User: A tyrosine sits on a strand among acidic side chains at this site on Dictyostelium discoideum rpabc3, a subunit of DNA-directed RNA polymerases I, II and III. What does an antibody Fv need to bind there?

Target: MTSILFEDTFEVKEIDPDGKKFDRVSRFVCYSENYEMDLQIDIATHIYPLGHERFKMVLASSLNLDGSSDNSGSYDTNKPSLADKYDYVMYGKIFKYQKENSSSKVSVFASFGGLLVLLQGDPRYLPGIELDARIYLLIKKA

Starting design: VH: QVQLVQSGAEVKKPGASVKVSCKASGYDFTSYFLHWVRQAPGQGLEWMGYIKVFFGLIKYNEKFRGKATMTSDTSASTAYMELSSLRSDDTAVYYCARDLRIKNGFGYWGQGTTVTVSS VL: DIVMTQSPSTLSASVGDRVTITCKASQDILYYLAWYQQKPGKAPKLLISDASTLQSGVPSRFSGSGSGTEFTLTISSLQPDDFATYFCQQLLESPYTFGQGTKLEIK

The two are predicted to dock like this:
């Protein structure tokens, strides 16, 4: 049993390609190394500075290291968690899941407290990614 | 296998417009940045802008904003660049080029489209 | 805009020579640099990505080095096919500017 739904390493290709529209947030356009994912991700750069560099990103259904559901010990901050291994963690919801008409790829739209994430790629590498699912997004510098 | 095939040479008078096409094949057209680059006769290369279809992104070098309009037709896997209000100094070869995903560089180039603007 | 300056502008050399072309950036561009070869009437051809990564199908006599603000393209033993114009390009941030070019001529 695993809580990790997706992981890859991403390279930043563009930062704020439409100009900086939010004072404390930057928009990153990225390619993944292994699974040919396209990623657009809003990051609170005021809290977590990120530049032209590589980062590992994980999508997880739970922070529990044994893969159990996220309902146990919700206030137990002393319990080891997946977040302990990462620099930046967001919790959010998949609000749009779209299959492209002429492609085998899907487009996944998620919101993390108003920060947008758009991921496109082969659904074979996105098991457990469903509309309305609650997920964690975790980042560390590669 | 990856190919970028551009439309043929154009001769135009000042004030006219021209639309250059770049038909892509051998890859997923929506998943790569497609760039436009110009080269005036006997001169170097100038980056004009890109389109990234999946994200709906179009970015122009500010030098060409208002001169160039970049569009695409995903069903035809074709990118377009229209140049308006042509002047003689718009005479150049115009290339489309595709990026690499993991490494940085333009790995694939169209053959170029020569646009000649003369009175 | 990041300015890319190549030197020399023109280089005369003979088959078998070792040649070096330098590209300088107006600010730190890390490793985000590519090298291209262009022959008259042809599109540029990518030789080197990320400052030092040789592209598939490019002869091993080509190599790239450098990081930050100074970069070098080296051809270890010139062949007749190598007489062309060479461009560097930064890919850190748009506009993705090119150097002015180095024309490599037969002596």
């Amino acid at each position: 049993m695993t809580s990790i739904l997706f992981e890859d390493t991403f390279e930043v290709k563009e930062i704020d390609p439409d100009g900086k529209k939010f004072d404390r947030v930057s928009r990153f356009v990225c390619y993944s190394e292994n699974y040919e994912m396209d990623l657009q991700i809003d990051i609170a750069t005021h809290i977590y500075p990120l530049g032209h560099e590589r980062f590992k990103m994980v999508l997880a259904s739970s922070l529990n290291l044994d893969g159990s559901s996220d309902n146990s010990g919700s206030y137990d901050t002393n319990k080891p968690s997946l977040a302990d291994k990462y620099d930046y963690v967001m919790y959010g919801k998949i609000f749009k899941y779209q299959k492209e008409n002429s492609s085998s790829k899907v487009s996944v739209f998620a919101s993390f407290g108003g920060l947008l994430v758009l991921l496109q790629g082969d659904p074979r590498y996105l098991p457990g990614i469903e509309l309305d699912a609650r997920i964690y997004l975790l980042i560390k510098k590669a | 296998q990856v190919q970028l095939v551009q439309s043929g040479a154009e001769v135009k008078k000042p004030g006219a417009s021209v639309k250059v096409s770049c038909k892509a094949s051998g890859y997923d057209f929506t998943s790569y940045f497609l760039h436009w680059v110009r080269q005036a006769p006997g001169q170097g290369l100038e980056w004009m802008g890109y389109i990234k279809v999946f994200f709906g992104l179009i970015k122009y070098n500010e030098k060409f904003r208002g001169k160039a309009t970049m569009t695409s037709d995903t069903s035809a896997s074709t990118a377009y660049m229209e140049l308006s209000s042509l002047r003689s100094d718009d005479t150049a070869v115009y290339y489309c080029a595709r990026d690499l995903r993991i490494k940085n560089g333009f790995g694939y180039w169209g053959q170029g489209t020569t646009v000649t603007v003369s009175s | 805009d990041i300015v890319m300056t190549q030197s020399p502008s023109t280089l005369s050399a003979s088959v078998g020579d070792r040649v070096t072309i330098t590209c300088k950036a107006s600010q730190d561009i890390l490793y985000y640099l590519a090298w291209y070869q262009q022959k008259p009437g042809k599109a540029p051809k990518l030789l080197i990505s990320d400052a030092s990564t040789l592209q598939s199908g490019v002869p091993s006599r080509f190599s790239g080095s450098g990081s930050g603000t100074e970069f070098t393209l080296t051809i270890s033993s010139l062949q007749p096919d190598d007489f062309a114009t060479y461009f560097c390009q930064q890919l850190l941030e748009s506009p993705y500017t090119f150097g002015q070019g180095t024309k490599l001529e037969i002596k």

Reply: All structures and binding effects here are computed, not measured. Numbering runs sequentially along each chain and follows no antibody scheme. That tyrosine, target Tyr31, starts out against heavy-chain Phe33, Lys52, Asp99 and Arg101, while the light chain reaches target Glu14 and His52.

User: What happens with heavy-chain F33Y and N104Q?

Reply: The design is predicted to bind far worse. In CDR-H1, Phe33 rests against target Glu14, Val29 and Tyr31, whereas tyrosine only grazes Val29. In CDR-H3, glutamine loses Asn104's hydrogen bonds to target Glu11 and Lys13. Both spots may be short of room, but either substitution could be responsible.

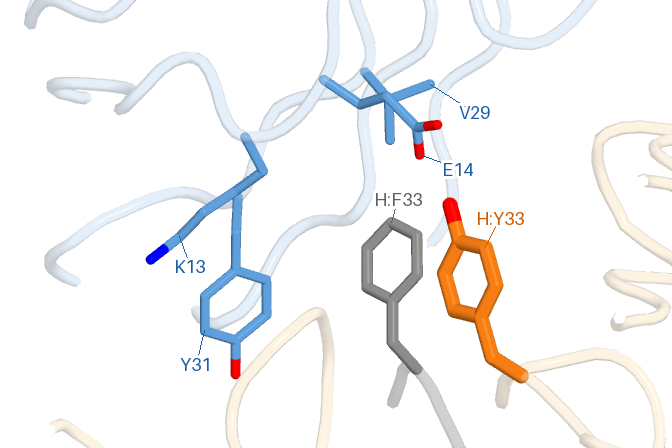
Heavy-chain F33Y, with the old side chain gray, the new one orange, and target Lys13, Glu14, Val29 and Tyr31 blue. The close-ups each come from a single predicted structure, whose polar contacts are dashed; some don't hold up in repeat predictions, and the text doesn't count them.

User: And heavy-chain G107A with light-chain Q55E?

Reply: This pair is predicted to bind worse. Neither position, in CDR-H3 and CDR-L2 respectively, holds a target contact before or after, and the small shifts elsewhere offer no clear explanation.

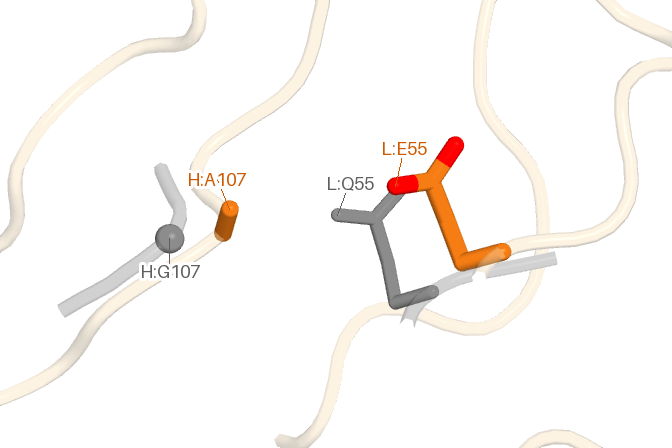
Heavy-chain G107A and light-chain Q55E, with no target residue close enough to draw.

User: What about heavy-chain Y50I and F55Y?

Reply: Predicted binding is far worse. In CDR-H2, Tyr50 lies against target Glu14, and Phe55 against Val29, Asp38, Leu39, Gln40 and Leu118. The variant cannot be placed reliably, so its contacts are unknown. A hydroxyl may suit that partly nonpolar patch poorly, though Y50I could also be to blame.

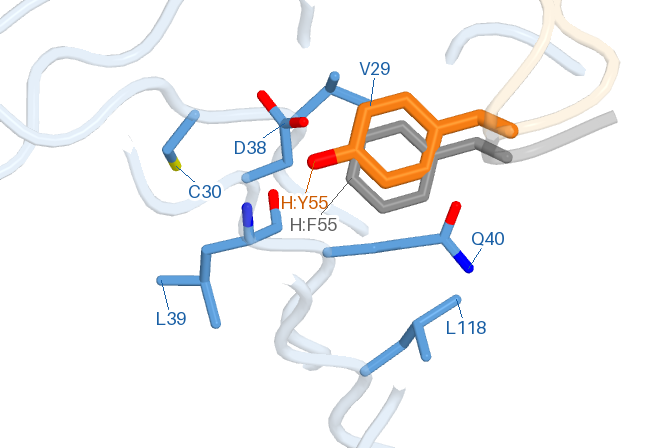
Heavy-chain F55Y with target Val29, Asp38, Leu39, Gln40 and Leu118.

User: How does heavy-chain L100N fare?

Reply: It is predicted to bind better and becomes the current lead. Leu100 in CDR-H3 hydrogen-bonds through its backbone to target Lys13, while asparagine only brushes Lys13 and Tyr31. Heavy-chain Lys103 also loses its bond to Lys13, and light-chain Ser94 gains one to target Glu14. These contacts do not explain the gain; perhaps a polar side chain suits the loop.

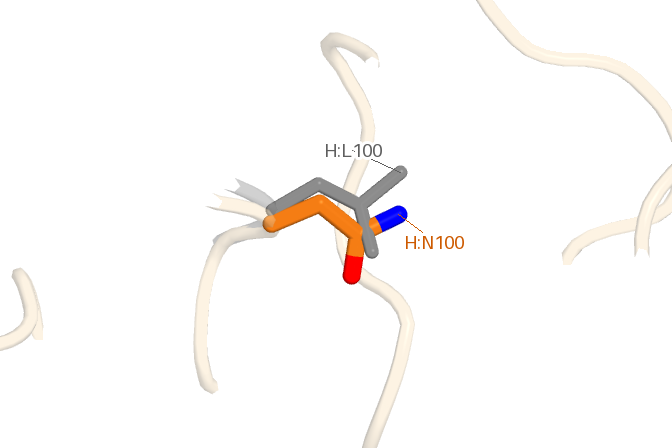
Heavy-chain L100N, with no target residue near enough to show.

User: What does light-chain L30R do?

Reply: Predicted binding stays about the same, so the current lead stands. Leu30 in CDR-L1 skims target His52; arginine hydrogen-bonds to that residue's backbone and meets Glu53. Losses elsewhere, including heavy-chain Asp28's salt bridge to target Lys105, may offset this.

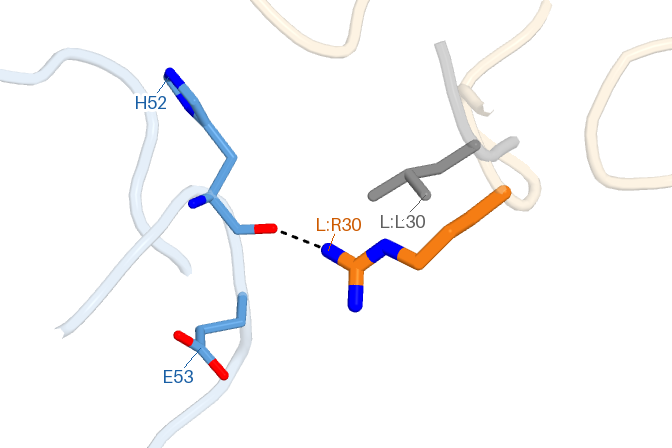
Light-chain L30R with target His52 and Glu53.

User: And heavy-chain K59N?

Reply: It is predicted to bind far worse. In the current lead, this CDR-H2 lysine forms a salt bridge with target Glu14, which the shorter, neutral asparagine hardly reaches. Lost charge pairing is a likely cause.

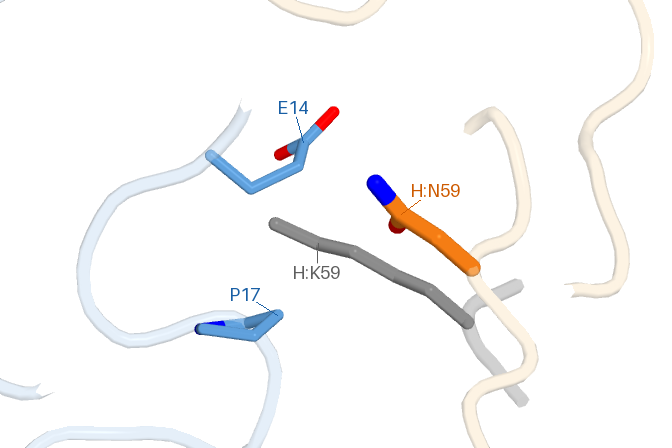
Heavy-chain K59N with target Glu14 and Pro17.

User: What comes of heavy-chain K52H with light-chain Y96F?

Reply: The pair is predicted to bind slightly better, and both join the current lead. Heavy-chain Lys52 leans on target Tyr31 and forms a salt bridge with Asp38; histidine instead hydrogen-bonds to Tyr31. In CDR-L3, phenylalanine gives up Tyr96's hydrogen bonds to target Glu14 and the Lys13 backbone. Burying less polar chemistry might compensate, but neither substitution can be credited alone.

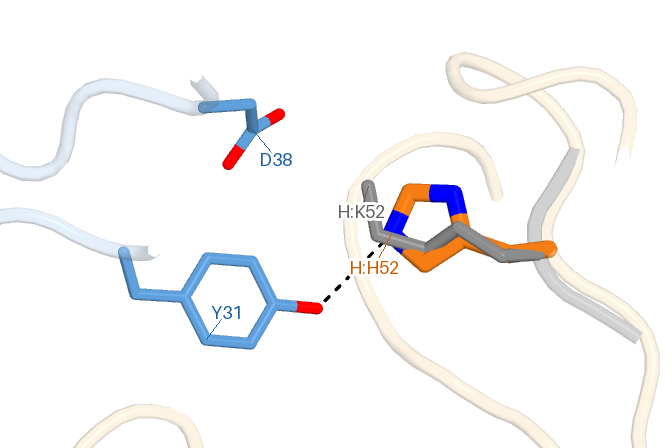
Heavy-chain K52H with target Tyr31 and Asp38.

User: How about light-chain I29V?

Reply: Predicted binding is essentially unchanged, and it is not kept. Neither side chain at this CDR-L1 position engages the target.

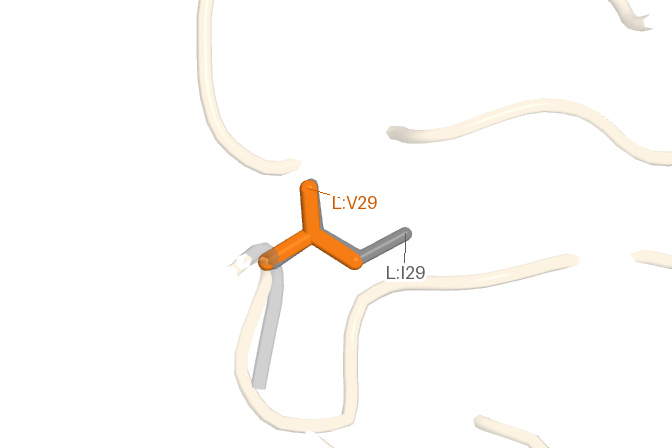
Light-chain I29V, with no target residue within drawing range.

User: And heavy-chain N104P?

Reply: This variant is predicted to bind worse. Asn104 hydrogen-bonds to target Glu11 and Lys13, while proline makes no lasting contact. The loop probably misses an amide that can both donate and accept hydrogen bonds.

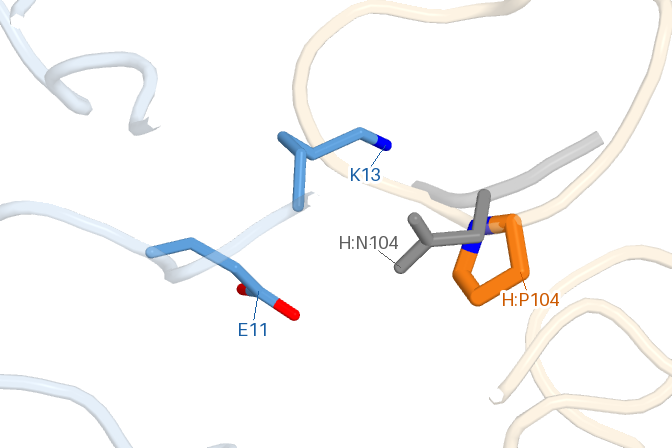
Heavy-chain N104P with target Glu11 and Lys13.

User: What if a trial combines heavy-chain F55Y and N104Q?

Reply: Together they are predicted to bind far worse. Phe55 covers the patch around target Val29 and Asn104 bonds to Glu11 and Lys13, but no dependable arrangement emerges for their replacements. Each substitution also appears in an earlier unfavorable pair, which casts suspicion on both without isolating either.

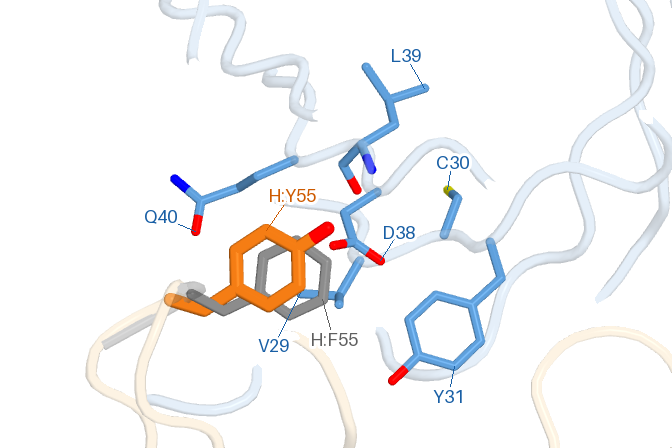
Heavy-chain F55Y with target Val29, Tyr31, Asp38, Leu39 and Gln40.

User: What about heavy-chain N100L with light-chain F96R?

Reply: The design is predicted to bind about as well as the current lead, which stays. Leucine, like asparagine, only grazes target Lys13 and Tyr31. Arginine replaces phenylalanine's faint contact with a salt bridge to target Glu14 and a hydrogen bond to the Lys13 backbone. Any benefit may be cancelled by undoing L100N.

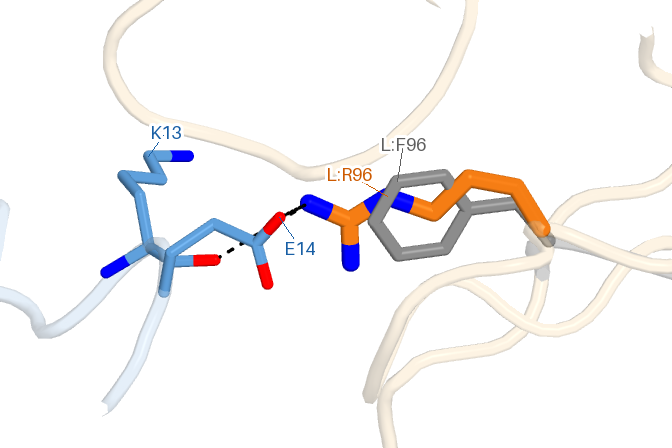
Light-chain F96R with target Lys13 and Glu14.

User: How does heavy-chain F55V do?

Reply: It is predicted to bind far worse. Valine still touches target Asp38 and Gln40 and adds a backbone hydrogen bond to Gln40, but loses Val29 and Leu39. The patch seems to need the ring's reach as well as its nonpolar character.

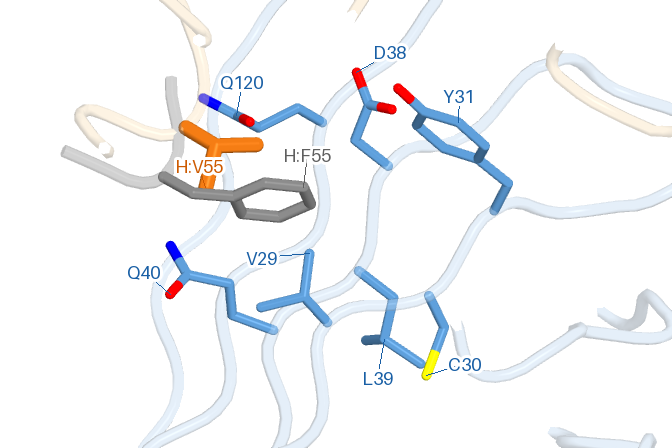
Heavy-chain F55V with target Val29, Asp38, Leu39 and Gln40.

User: And heavy-chain I102R?

Reply: Predicted binding is about level, so isoleucine stays. Both residues lie against target Glu33, and arginine adds a hydrogen bond to its backbone but no salt bridge. Lost light-chain contacts with target His52 may balance that addition.

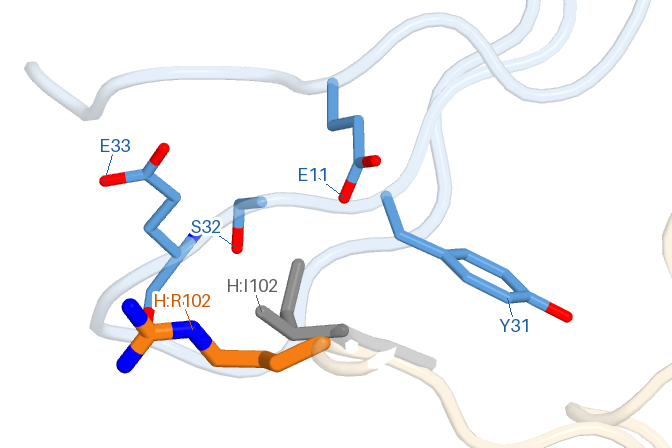
Heavy-chain I102R with target Glu11, Tyr31, Ser32 and Glu33.

User: What happens with heavy-chain R101V?

Reply: The variant is predicted to bind far worse. Arg101 in CDR-H3 lies along target Tyr31 and Glu36, hydrogen-bonds to the Glu36 and Met37 backbones, and pairs with Asp38. With valine, no trustworthy complex is found, plausibly because it lacks the length, charge and donors for those interactions.

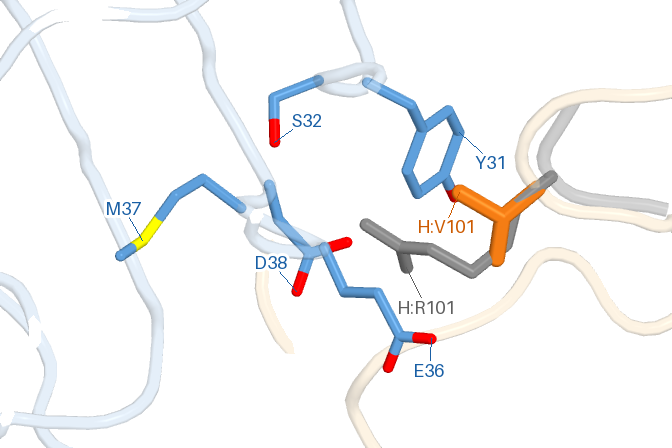
Heavy-chain R101V with target Tyr31, Glu36, Met37 and Asp38.

User: How about heavy-chain V53A with light-chain F96Y?

Reply: Predicted binding hardly moves, and neither is kept. Heavy-chain position 53 stays off the target. The restored tyrosine hydrogen-bonds to target Glu14 while heavy-chain Tyr50 loses its own bond there, possibly an even trade.

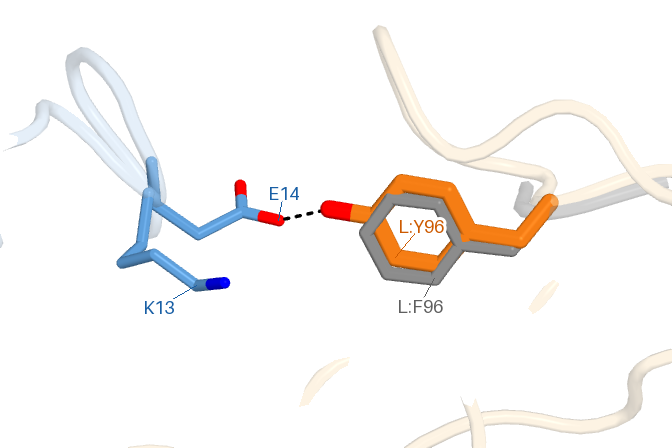
Light-chain F96Y with target Lys13 and Glu14.

User: And light-chain L33V?

Reply: It is predicted to bind much the same, leaving the current lead in place. This CDR-L1 position has no stable target contact with either side chain.

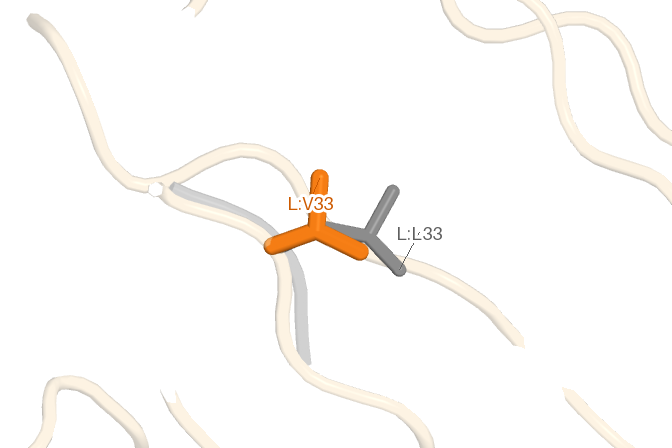
Light-chain L33V, with no target residue close enough to appear.

User: What do light-chain Y32K and Q55E do?

Reply: The pair is predicted to bind better and enters the current lead. Tyr32 in CDR-L1 simply rests on target His52. Lysine keeps that contact, forms a salt bridge with Glu11 and hydrogen-bonds to the Val12 and His52 backbones. Neighboring light-chain Leu30 and Tyr31 gain contacts too. Position 55 remains away from the target, so lysine is the likelier contributor, though no trial isolates it.

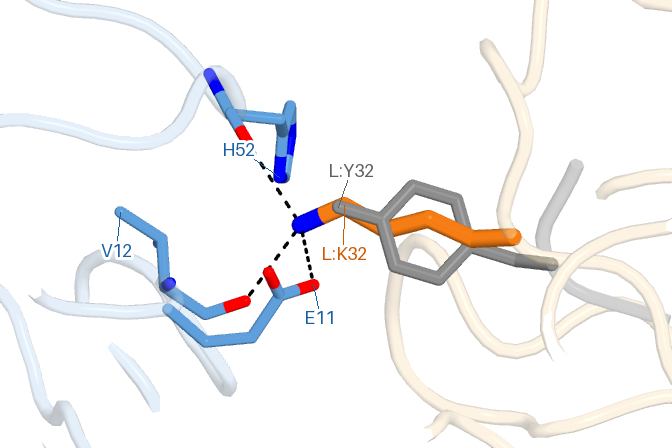
Light-chain Y32K with target Glu11, Val12 and His52.

User: Which design is best overall?

Reply: The one carrying heavy-chain K52H and L100N with light-chain Y32K, Q55E and Y96F. It is predicted to bind far better than the start, and its interface is modelled with confidence.

Final design: VH: QVQLVQSGAEVKKPGASVKVSCKASGYDFTSYFLHWVRQAPGQGLEWMGYIHVFFGLIKYNEKFRGKATMTSDTSASTAYMELSSLRSDDTAVYYCARDNRIKNGFGYWGQGTTVTVSS VL: DIVMTQSPSTLSASVGDRVTITCKASQDILYKLAWYQQKPGKAPKLLISDASTLESGVPSRFSGSGSGTEFTLTISSLQPDDFATYFCQQLLESPFTFGQGTKLEIK

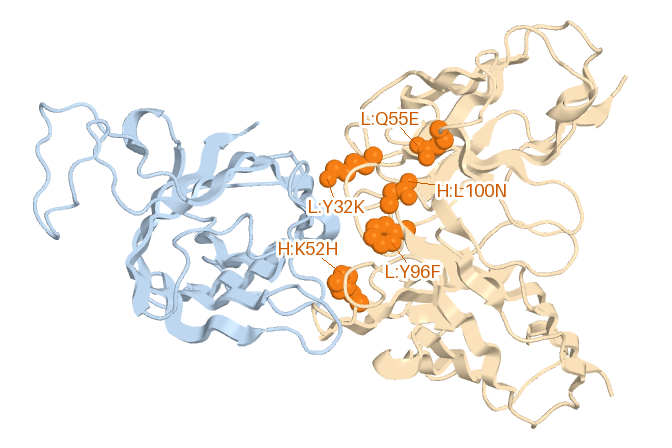
The final complex, with the target pale blue, the binder pale orange and side chains that differ from the start as orange spheres.

User: So what does this target want from a binder?

Reply: The predictions favor a long, positive side chain at heavy-chain 101, where arginine meets target Tyr31 and Asp38, and phenylalanine at heavy-chain 55, spanning target Val29 and Leu39. They favor heavy-chain Asn104 beside target Glu11 and Lys13, asparagine over leucine at heavy-chain 100, and heavy-chain Lys59, although its salt bridge to target Glu14 is absent from the final model. Paired substitutions give less certain support to light-chain Lys32 and heavy-chain Phe33 and His52.

They argue against valine at heavy-chain 55 or 101, asparagine at 59 and proline at 104, and more tentatively against tyrosine at 33 or 55 and glutamine at 104. Positive charge alone is not enough on this acidic surface: designs adding arginine at light-chain 30 or 96 or heavy-chain 102 make new contacts without any predicted gain.